A binder for this site on a PilZ domain-containing protein from Pseudomonadota faces a mixed surface: greasy side chains on strands and helices, exposed backbone, and positively charged lysine and arginine. How does a small helical protein cover the greasy parts without leaving polar groups buried and unpaired?

Target sequence: MEKQQAVRNVIAVSLRDKTALHANYMPFIRGGGLYAITDQEFKLGDTVILSVKIEALSKKFAIPGKVVWMSPRQSQGQGVGVQFTGRTKDNVRRTLETILGDLAQKPSIYHTY

Starting binder, 63 residues: NKKYEKILELFYREFGEEAYEIAKDHANLLKDSSPGGSISDEELVEYLEEFFEIMKKIYKKNQ

The predicted pose of the binder on its target:
Amino acid sequence: MEKQQAVRNVIAVSLRDKTALHANYMPFIRGGGLYAITDQEFKLGDTVILSVKIEALSKKFAIPGKVVWMSPRQSQGQGVGVQFTGRTKDNVRRTLETILGDLAQKPSIYHTY
Amino acid sequence: NKKYEKILELFYREFGEEAYEIAKDHANLLKDSSPGGSISDEELVEYLEEFFEIMKKIYKKNQ
């Protein structure tokens, strides 16, 4: 039995490729953000770490953030919007927008269904 | 880099393997964000020290 629980405030975000990253990217949040679906319960203001995997690029990132949005009900679980936080938030945005390239300037598909 | 390796080892020692891997993933993001990969070792360590404090808050709530 593990004495120490796995990090509860780590939200796994598994993305097939940069198109999937674009669909979850929230540039309109101050400092940038990502949308994620989670089974876990969070509250506004919760400190979290996004564990992001982009399979087509073989890239993994850990992003510190704060829950600033929550979907009340969704067909695929609870959606949360996570604002990038801390001294590295501009580094985070730069890395993600570099991956997105021209996609960063285009509207994304929003999963509100 | 010895300081970089030491701070990653601290994540492992204090929080375990998962936290160590998460810290590495954050460090990789920071390296990817720098123009020409020019982030200094001192800056990287400073950023990881802040990340360690964040991890401490998360792990301490579960103990």

All structures and changes in binding described here are computed, and none has been measured. Each mutant is made from, and compared with, the best design so far, called the incumbent. Residues belong to the binder unless marked as the target's.

## Mutant 1

What do D32W, S33G and I58K do? D32 pairs with target K59, S33 hydrogen-bonds to target N91 and T95, and I58 rests on target V7, N9 and I49.

Prediction: Strongly deleterious, with no reliable binding mode. A charge in a greasy spot or a helix-loosening glycine could be responsible.

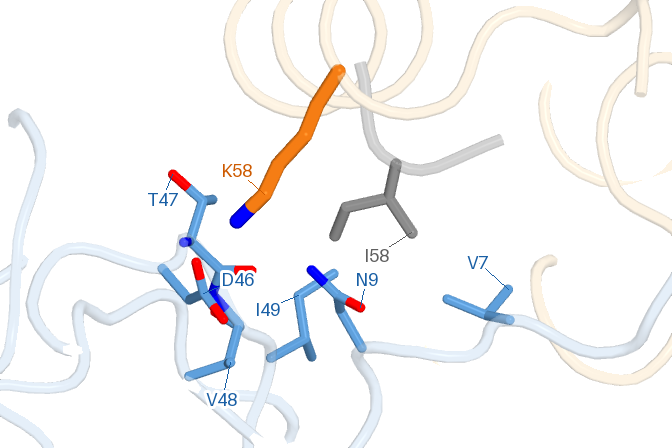
I58K overlaid on the incumbent's pose near target V7, N9 and I49, with the old side chain gray, the new one orange and target residues blue. These views use one predicted model apiece and draw its polar contacts as dashes; the text counts only contacts that most of the models share.

## Mutant 2

How do E50I and Y59F fare? E50 engages target R87 through both charge and backbone, while Y59 touches target V7.

Prediction: The pair is strongly deleterious, and its placement is uncertain. Isoleucine cannot make glutamate's side-chain hydrogen bonds, a plausible cause.

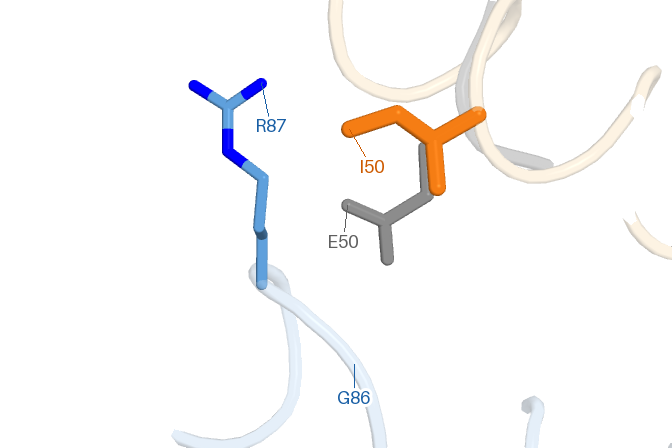
E50I overlaid on the incumbent's pose beside target G86 and R87.

## Mutant 3

What follows from E18M, H26I and D32W? E18 grazes target A6 and V7, H26 hydrogen-bonds to target T88 and the A62 backbone, and D32 pairs with target K59.

Prediction: Strongly deleterious. M18 reaches target V7 and W32 lies on target K59 to F61, but I26 makes no hydrogen bonds and L29 leaves target I63 and T95. Stranding the target's backbone edge may outweigh the added packing.

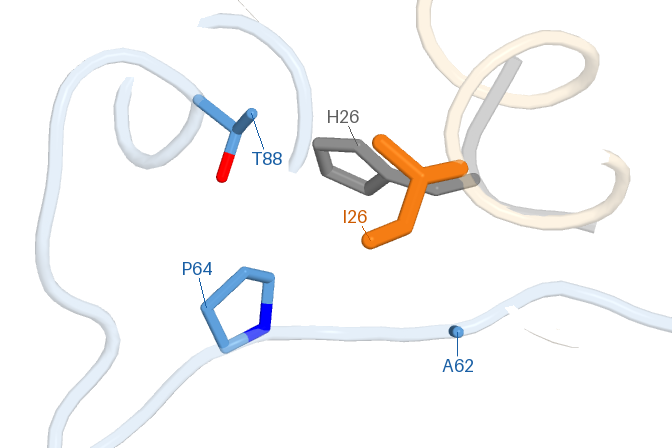
H26I beside target A62, P64 and T88.

## Mutant 4

What about Y47A, E49L and Y59V? Y47 covers target R87 and T88, E49 has no lasting partner, and Y59 touches target V7.

Prediction: The set is neutral, so the incumbent stays. A47 and V59 only brush the target, L49 stays clear, and E50 loses its salt bridge. Both tyrosines appear dispensable.

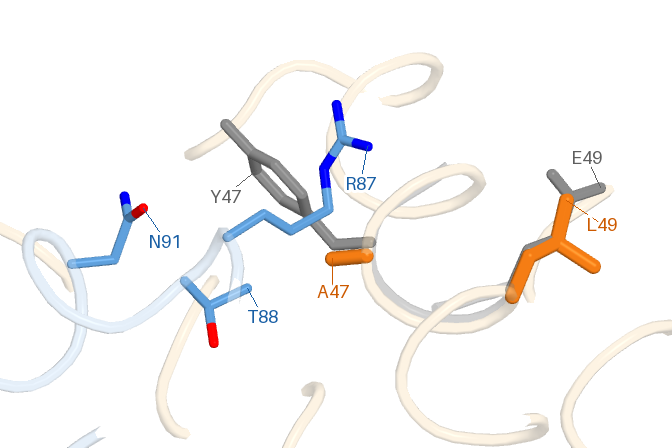
Y47A and E49L with target R87, T88 and N91.

## Mutant 5

What happens with L29Y and E50K? L29 nestles among target F61, I63, V92 and T95, and E50 grips target R87.

Prediction: A strongly deleterious change, without a dependable pose. Tyrosine may crowd the pocket, and lysine would face a like charge.

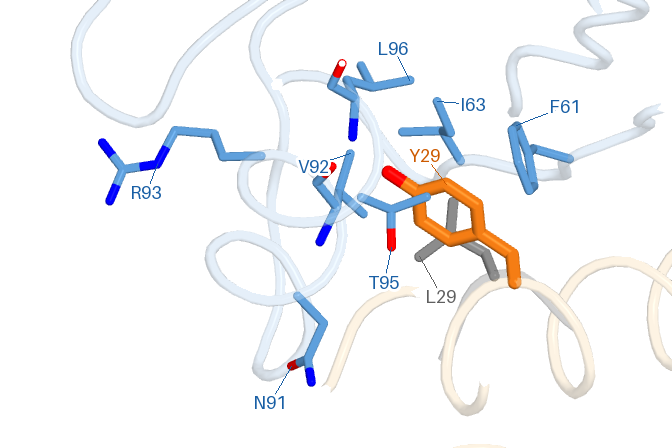
L29Y overlaid on the incumbent's pose among target F61, I63, V92 and T95.

## Mutant 6

And L29M with Y59V? L29 occupies the pocket by target F61, and Y59 touches target V7.

Prediction: Neutral, and not carried forward. M29 keeps target F61, V92 and T95, while V59 meets target A6. Flexible methionine probably adapts to leucine's space.

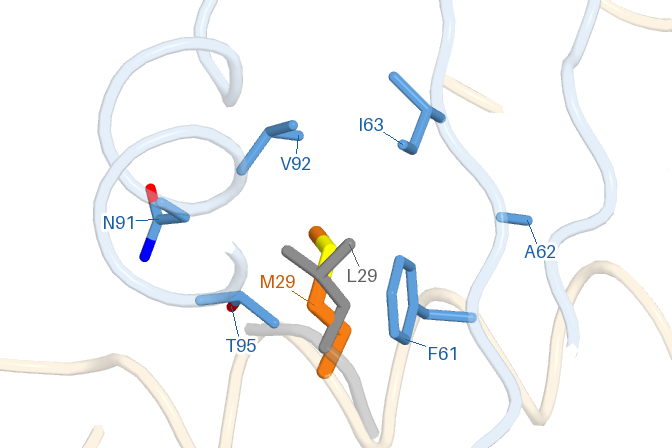
L29M among target F61, I63, V92 and T95.

## Mutant 7

How do D25E and L30F change things? D25 lies along target K60 to A62, pairing with the lysine, and L30 touches target T88 and N91.

Prediction: They are strongly deleterious, and the complex becomes uncertain. Both swaps add size, perhaps where there is little room.

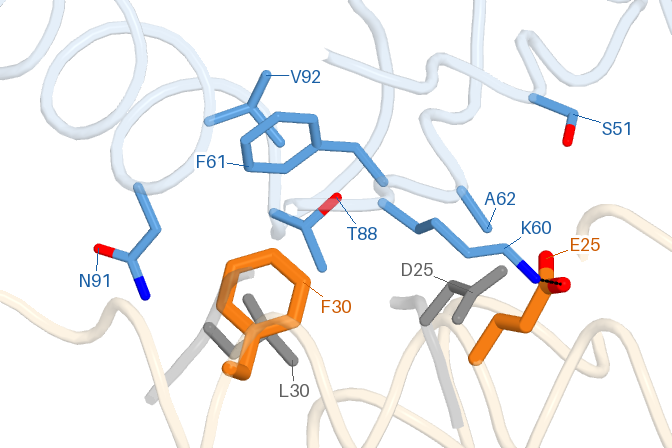
D25E and L30F near target K60, F61, A62, T88 and N91.

## Mutant 8

What comes of S33I with Y59V? S33 hydrogen-bonds to target N91 and T95, and Y59 touches target V7.

Prediction: This mutant is deleterious. I33 lies against target N91 and T95 without those bonds, and V59 still touches target V7. Since earlier mutants tolerate Y59V, S33I is the suspect, perhaps gaining too little packing in this setting.

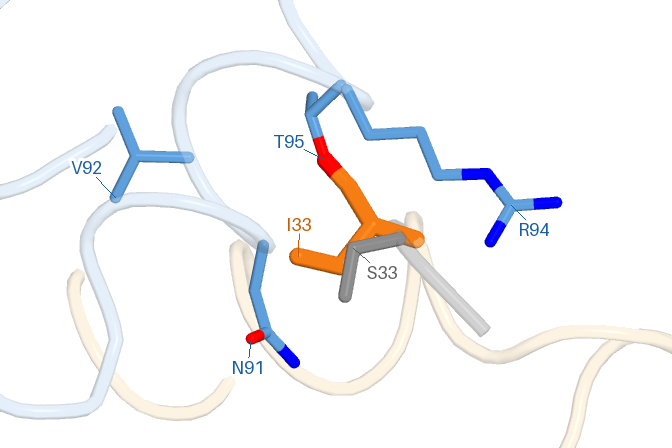
S33I beside target N91, V92 and T95.

## Mutant 9

What do E18N, E50L and F51Y bring? E18 skims target A6 and V7, E50 holds target R87, and F51 covers target I49 and P64.

Prediction: Strongly deleterious, with no trustworthy pose. Removing the glutamate at 50 or burying a hydroxyl at 51 could each explain it.

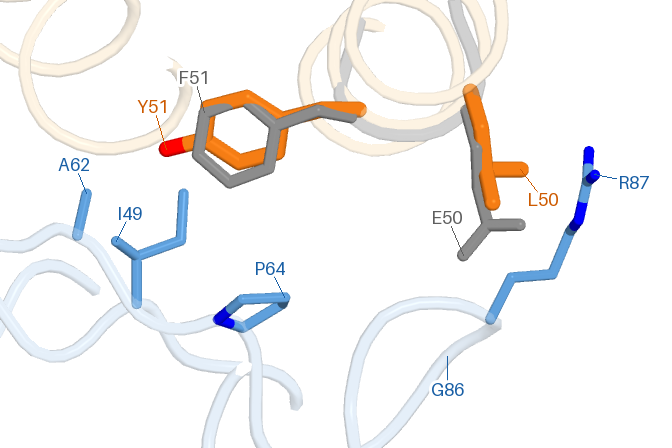
F51Y and E50L overlaid on the incumbent's pose near target I49, P64 and R87.

## Mutant 10

How does the binder take L29F, S33T and F51R? L29 sits by target F61 and V92, S33 bonds to target N91 and T95, and F51 covers target I49 and P64.

Prediction: The effect is strongly deleterious and the docking unclear. Likely culprits are a rigid ring in the pocket and a charge on a greasy patch.

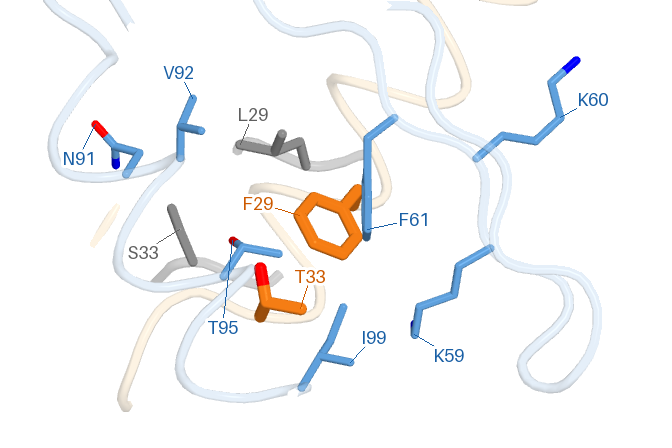
L29F and S33T overlaid on the incumbent's pose near target F61, N91, V92 and T95.

## Mutant 11

What about Y4F and Y47G? Y4 has no regular target contact, while Y47 covers target R87 and T88.

Prediction: Neutral, leaving the incumbent in place. F4 remains off the interface and G47 just grazes target T88, again suggesting that the ring at 47 contributes little.

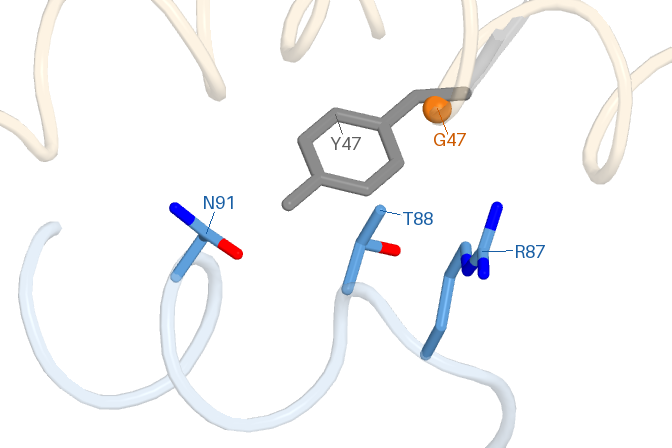
Y47G near target R87, T88 and N91.

## Mutant 12

What do D32F, S33I and M55Y do? D32 pairs with target K59, S33 bonds to target N91 and T95, and M55 touches target I49.

Prediction: The trio is beneficial and becomes the incumbent. F32 reaches target L57, F61, T95 and I99; I33 meets target T88, N91, V92 and T95; and Y55 spans target V7 and I49. D25 also gains a backbone hydrogen bond with target A62.

Wider hydrophobic burial probably repays the lost polar contacts. No swap can be credited alone, and S33I, part of deleterious mutant 8, may depend on its companions.

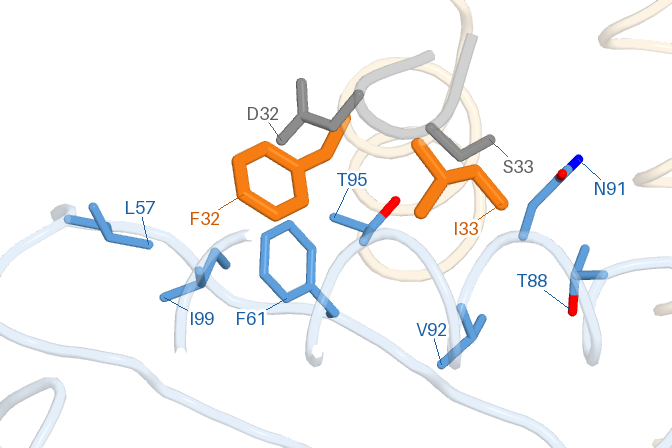
S33I and D32F against target L57, F61, V92, T95 and I99.

## Mutant 13

What happens with G36I, G37D and S38G? None of these loop residues keeps a target contact.

Prediction: Strongly deleterious, with no convincing pose. Contacts offer no explanation, though the glycines may permit a turn that positions the helices.

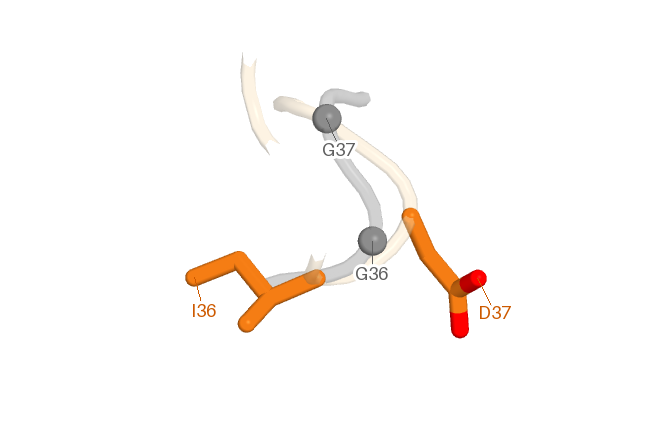
G36I and G37D overlaid on the incumbent's pose, with no target residue close enough to draw.

## Mutant 14

How do E46Q and I58Y fare? E46 forms a salt bridge with target R87, and I58 fits against target V7, N9, T47 and I49.

Prediction: Together they are strongly deleterious, leaving the binding mode unresolved. Either the lost charge or an oversized ring may be to blame.

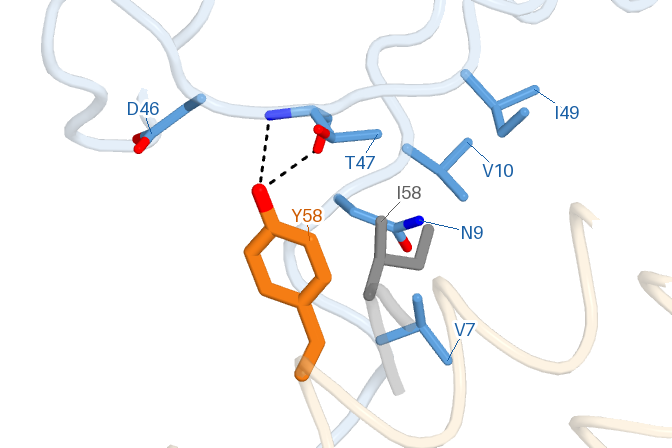
I58Y near target V7, N9, T47 and I49.

## Mutant 15

And N28Y with F51Y? N28 leans on target F61, and F51 on target I49 and P64.

Prediction: Another strongly deleterious result with an uncertain pose. As in mutant 9, a hydroxyl at 51 may be unwelcome, but N28Y could also contribute.

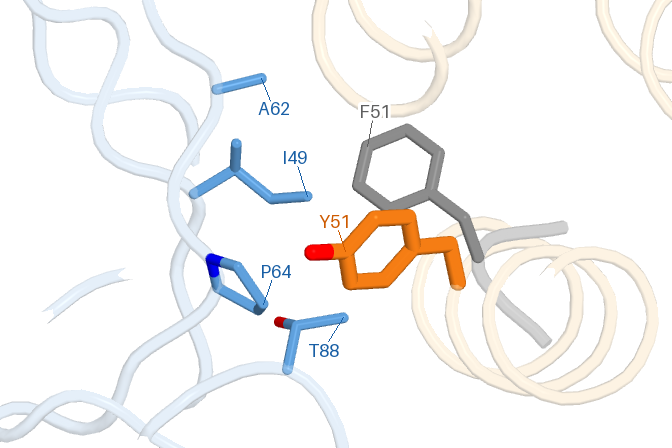
F51Y beside target I49, A62 and P64.

## Mutant 16

What follows from I33A, Y47G and Y55F? I33 contacts target T88, N91, V92 and T95, Y47 covers target R87 and T88, and Y55 spans target V7 and I49.

Prediction: Deleterious. A33 gives up target T88 and V92, G47 makes only glancing contact, and F55 keeps its partners. D25 loses its backbone bond, although other hydrogen bonds return. With Y47G tolerated earlier, reduced packing at 33 seems the likeliest cause.

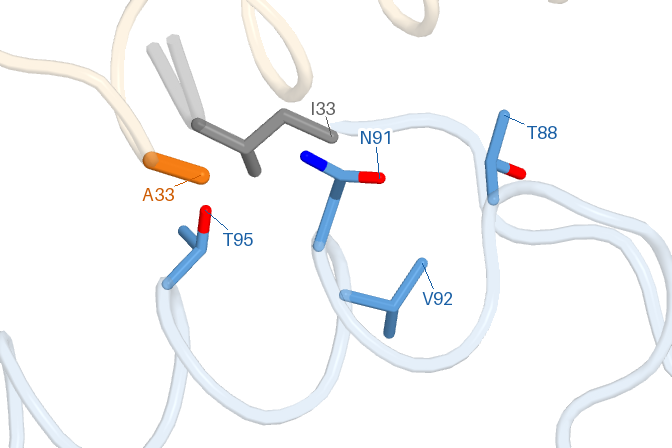
I33A beside target T88, N91, V92 and T95.

## Mutant 17

What do A27L and V45A do? Neither position is in steady contact with the target.

Prediction: These swaps are beneficial, and the mutant becomes the incumbent. Both new residues stay off the interface, while E50 gains contact with target G86 and loses its salt bridge. That hardly explains the gain, which may come from the binder's internal packing.

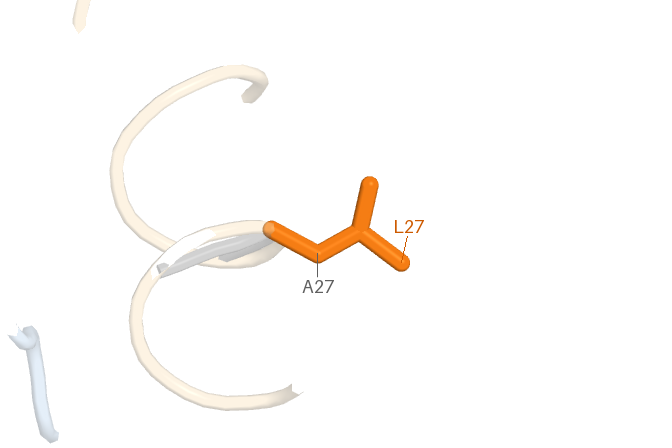
A27L, with no target residue close enough to draw.

## Mutant 18

What comes of L29I, L30F and I58T? L29 sits among target F61, I63 and V92, L30 grazes target T88, and I58 touches target A6, N9, T47 and I49.

Prediction: Strongly deleterious, with no reliable placement. Altered branching at 29, bulk at 30 or polarity at 58 could each spoil the fit.

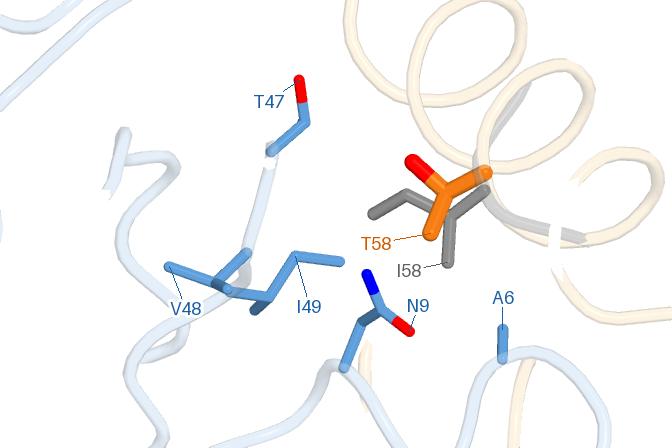
I58T overlaid on the incumbent's pose near target A6, N9, T47 and I49.

## Mutant 19

How do L29G, Y47I and I54A fare? L29 contacts target F61, I63 and V92, Y47 covers target R87 and T88, and I54 rests on target P64.

Prediction: The combination is strongly deleterious. I47 keeps its partners, but G29 scarcely reaches the target, A54 loses contact, and D25 drops its backbone bond. Emptied hydrophobic space is the probable cost.

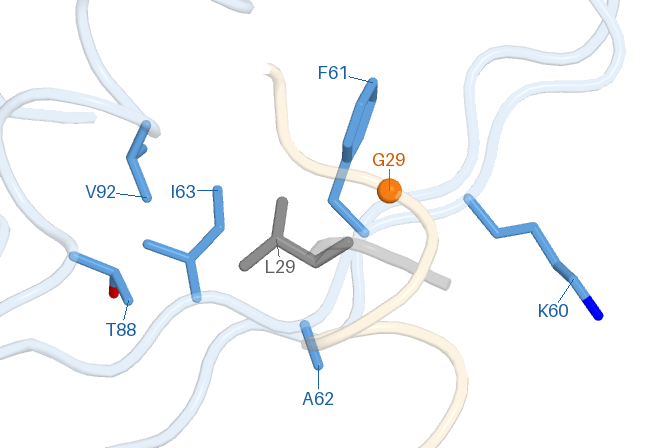
L29G near target F61, I63 and V92.

## What the target wants

The best design overall is mutant 17, which carries A27L, D32F, S33I, V45A and M55Y and is predicted to bind better than the start.

Final binder: NKKYEKILELFYREFGEEAYEIAKDHLNLLKFISPGGSISDEELAEYLEEFFEIYKKIYKKNQ

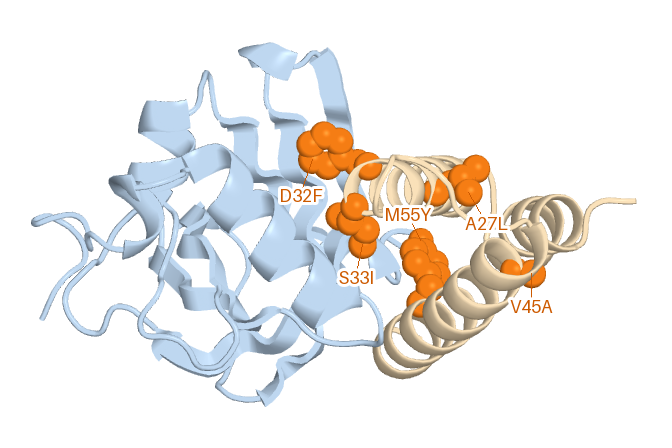
The final complex, with the target pale blue, the binder pale orange and side chains that differ from the start as orange spheres.

The predictions favor hydrophobic cover on two patches. Around target F61, I63, V92 and I99, they favor leucine or methionine at 29, with F32 and I33 alongside. Around target I49 and P64, they favor F51, I54, an aromatic at 55 and I58.

The favored polar contacts are D25 and H26 bonding to the backbone of target A62, and E46 and E50 facing target R87, where E50's backbone-directed hydrogen bond persists without its salt bridge. Positions 47 and 59 tolerate smaller side chains.

Because the swaps come in groups, the cautions are inferences: avoid rings or glycine at 29, a ring at 30, added polarity at 51 or 58, loss of the glutamate at 50, and replacement of the loop glycines.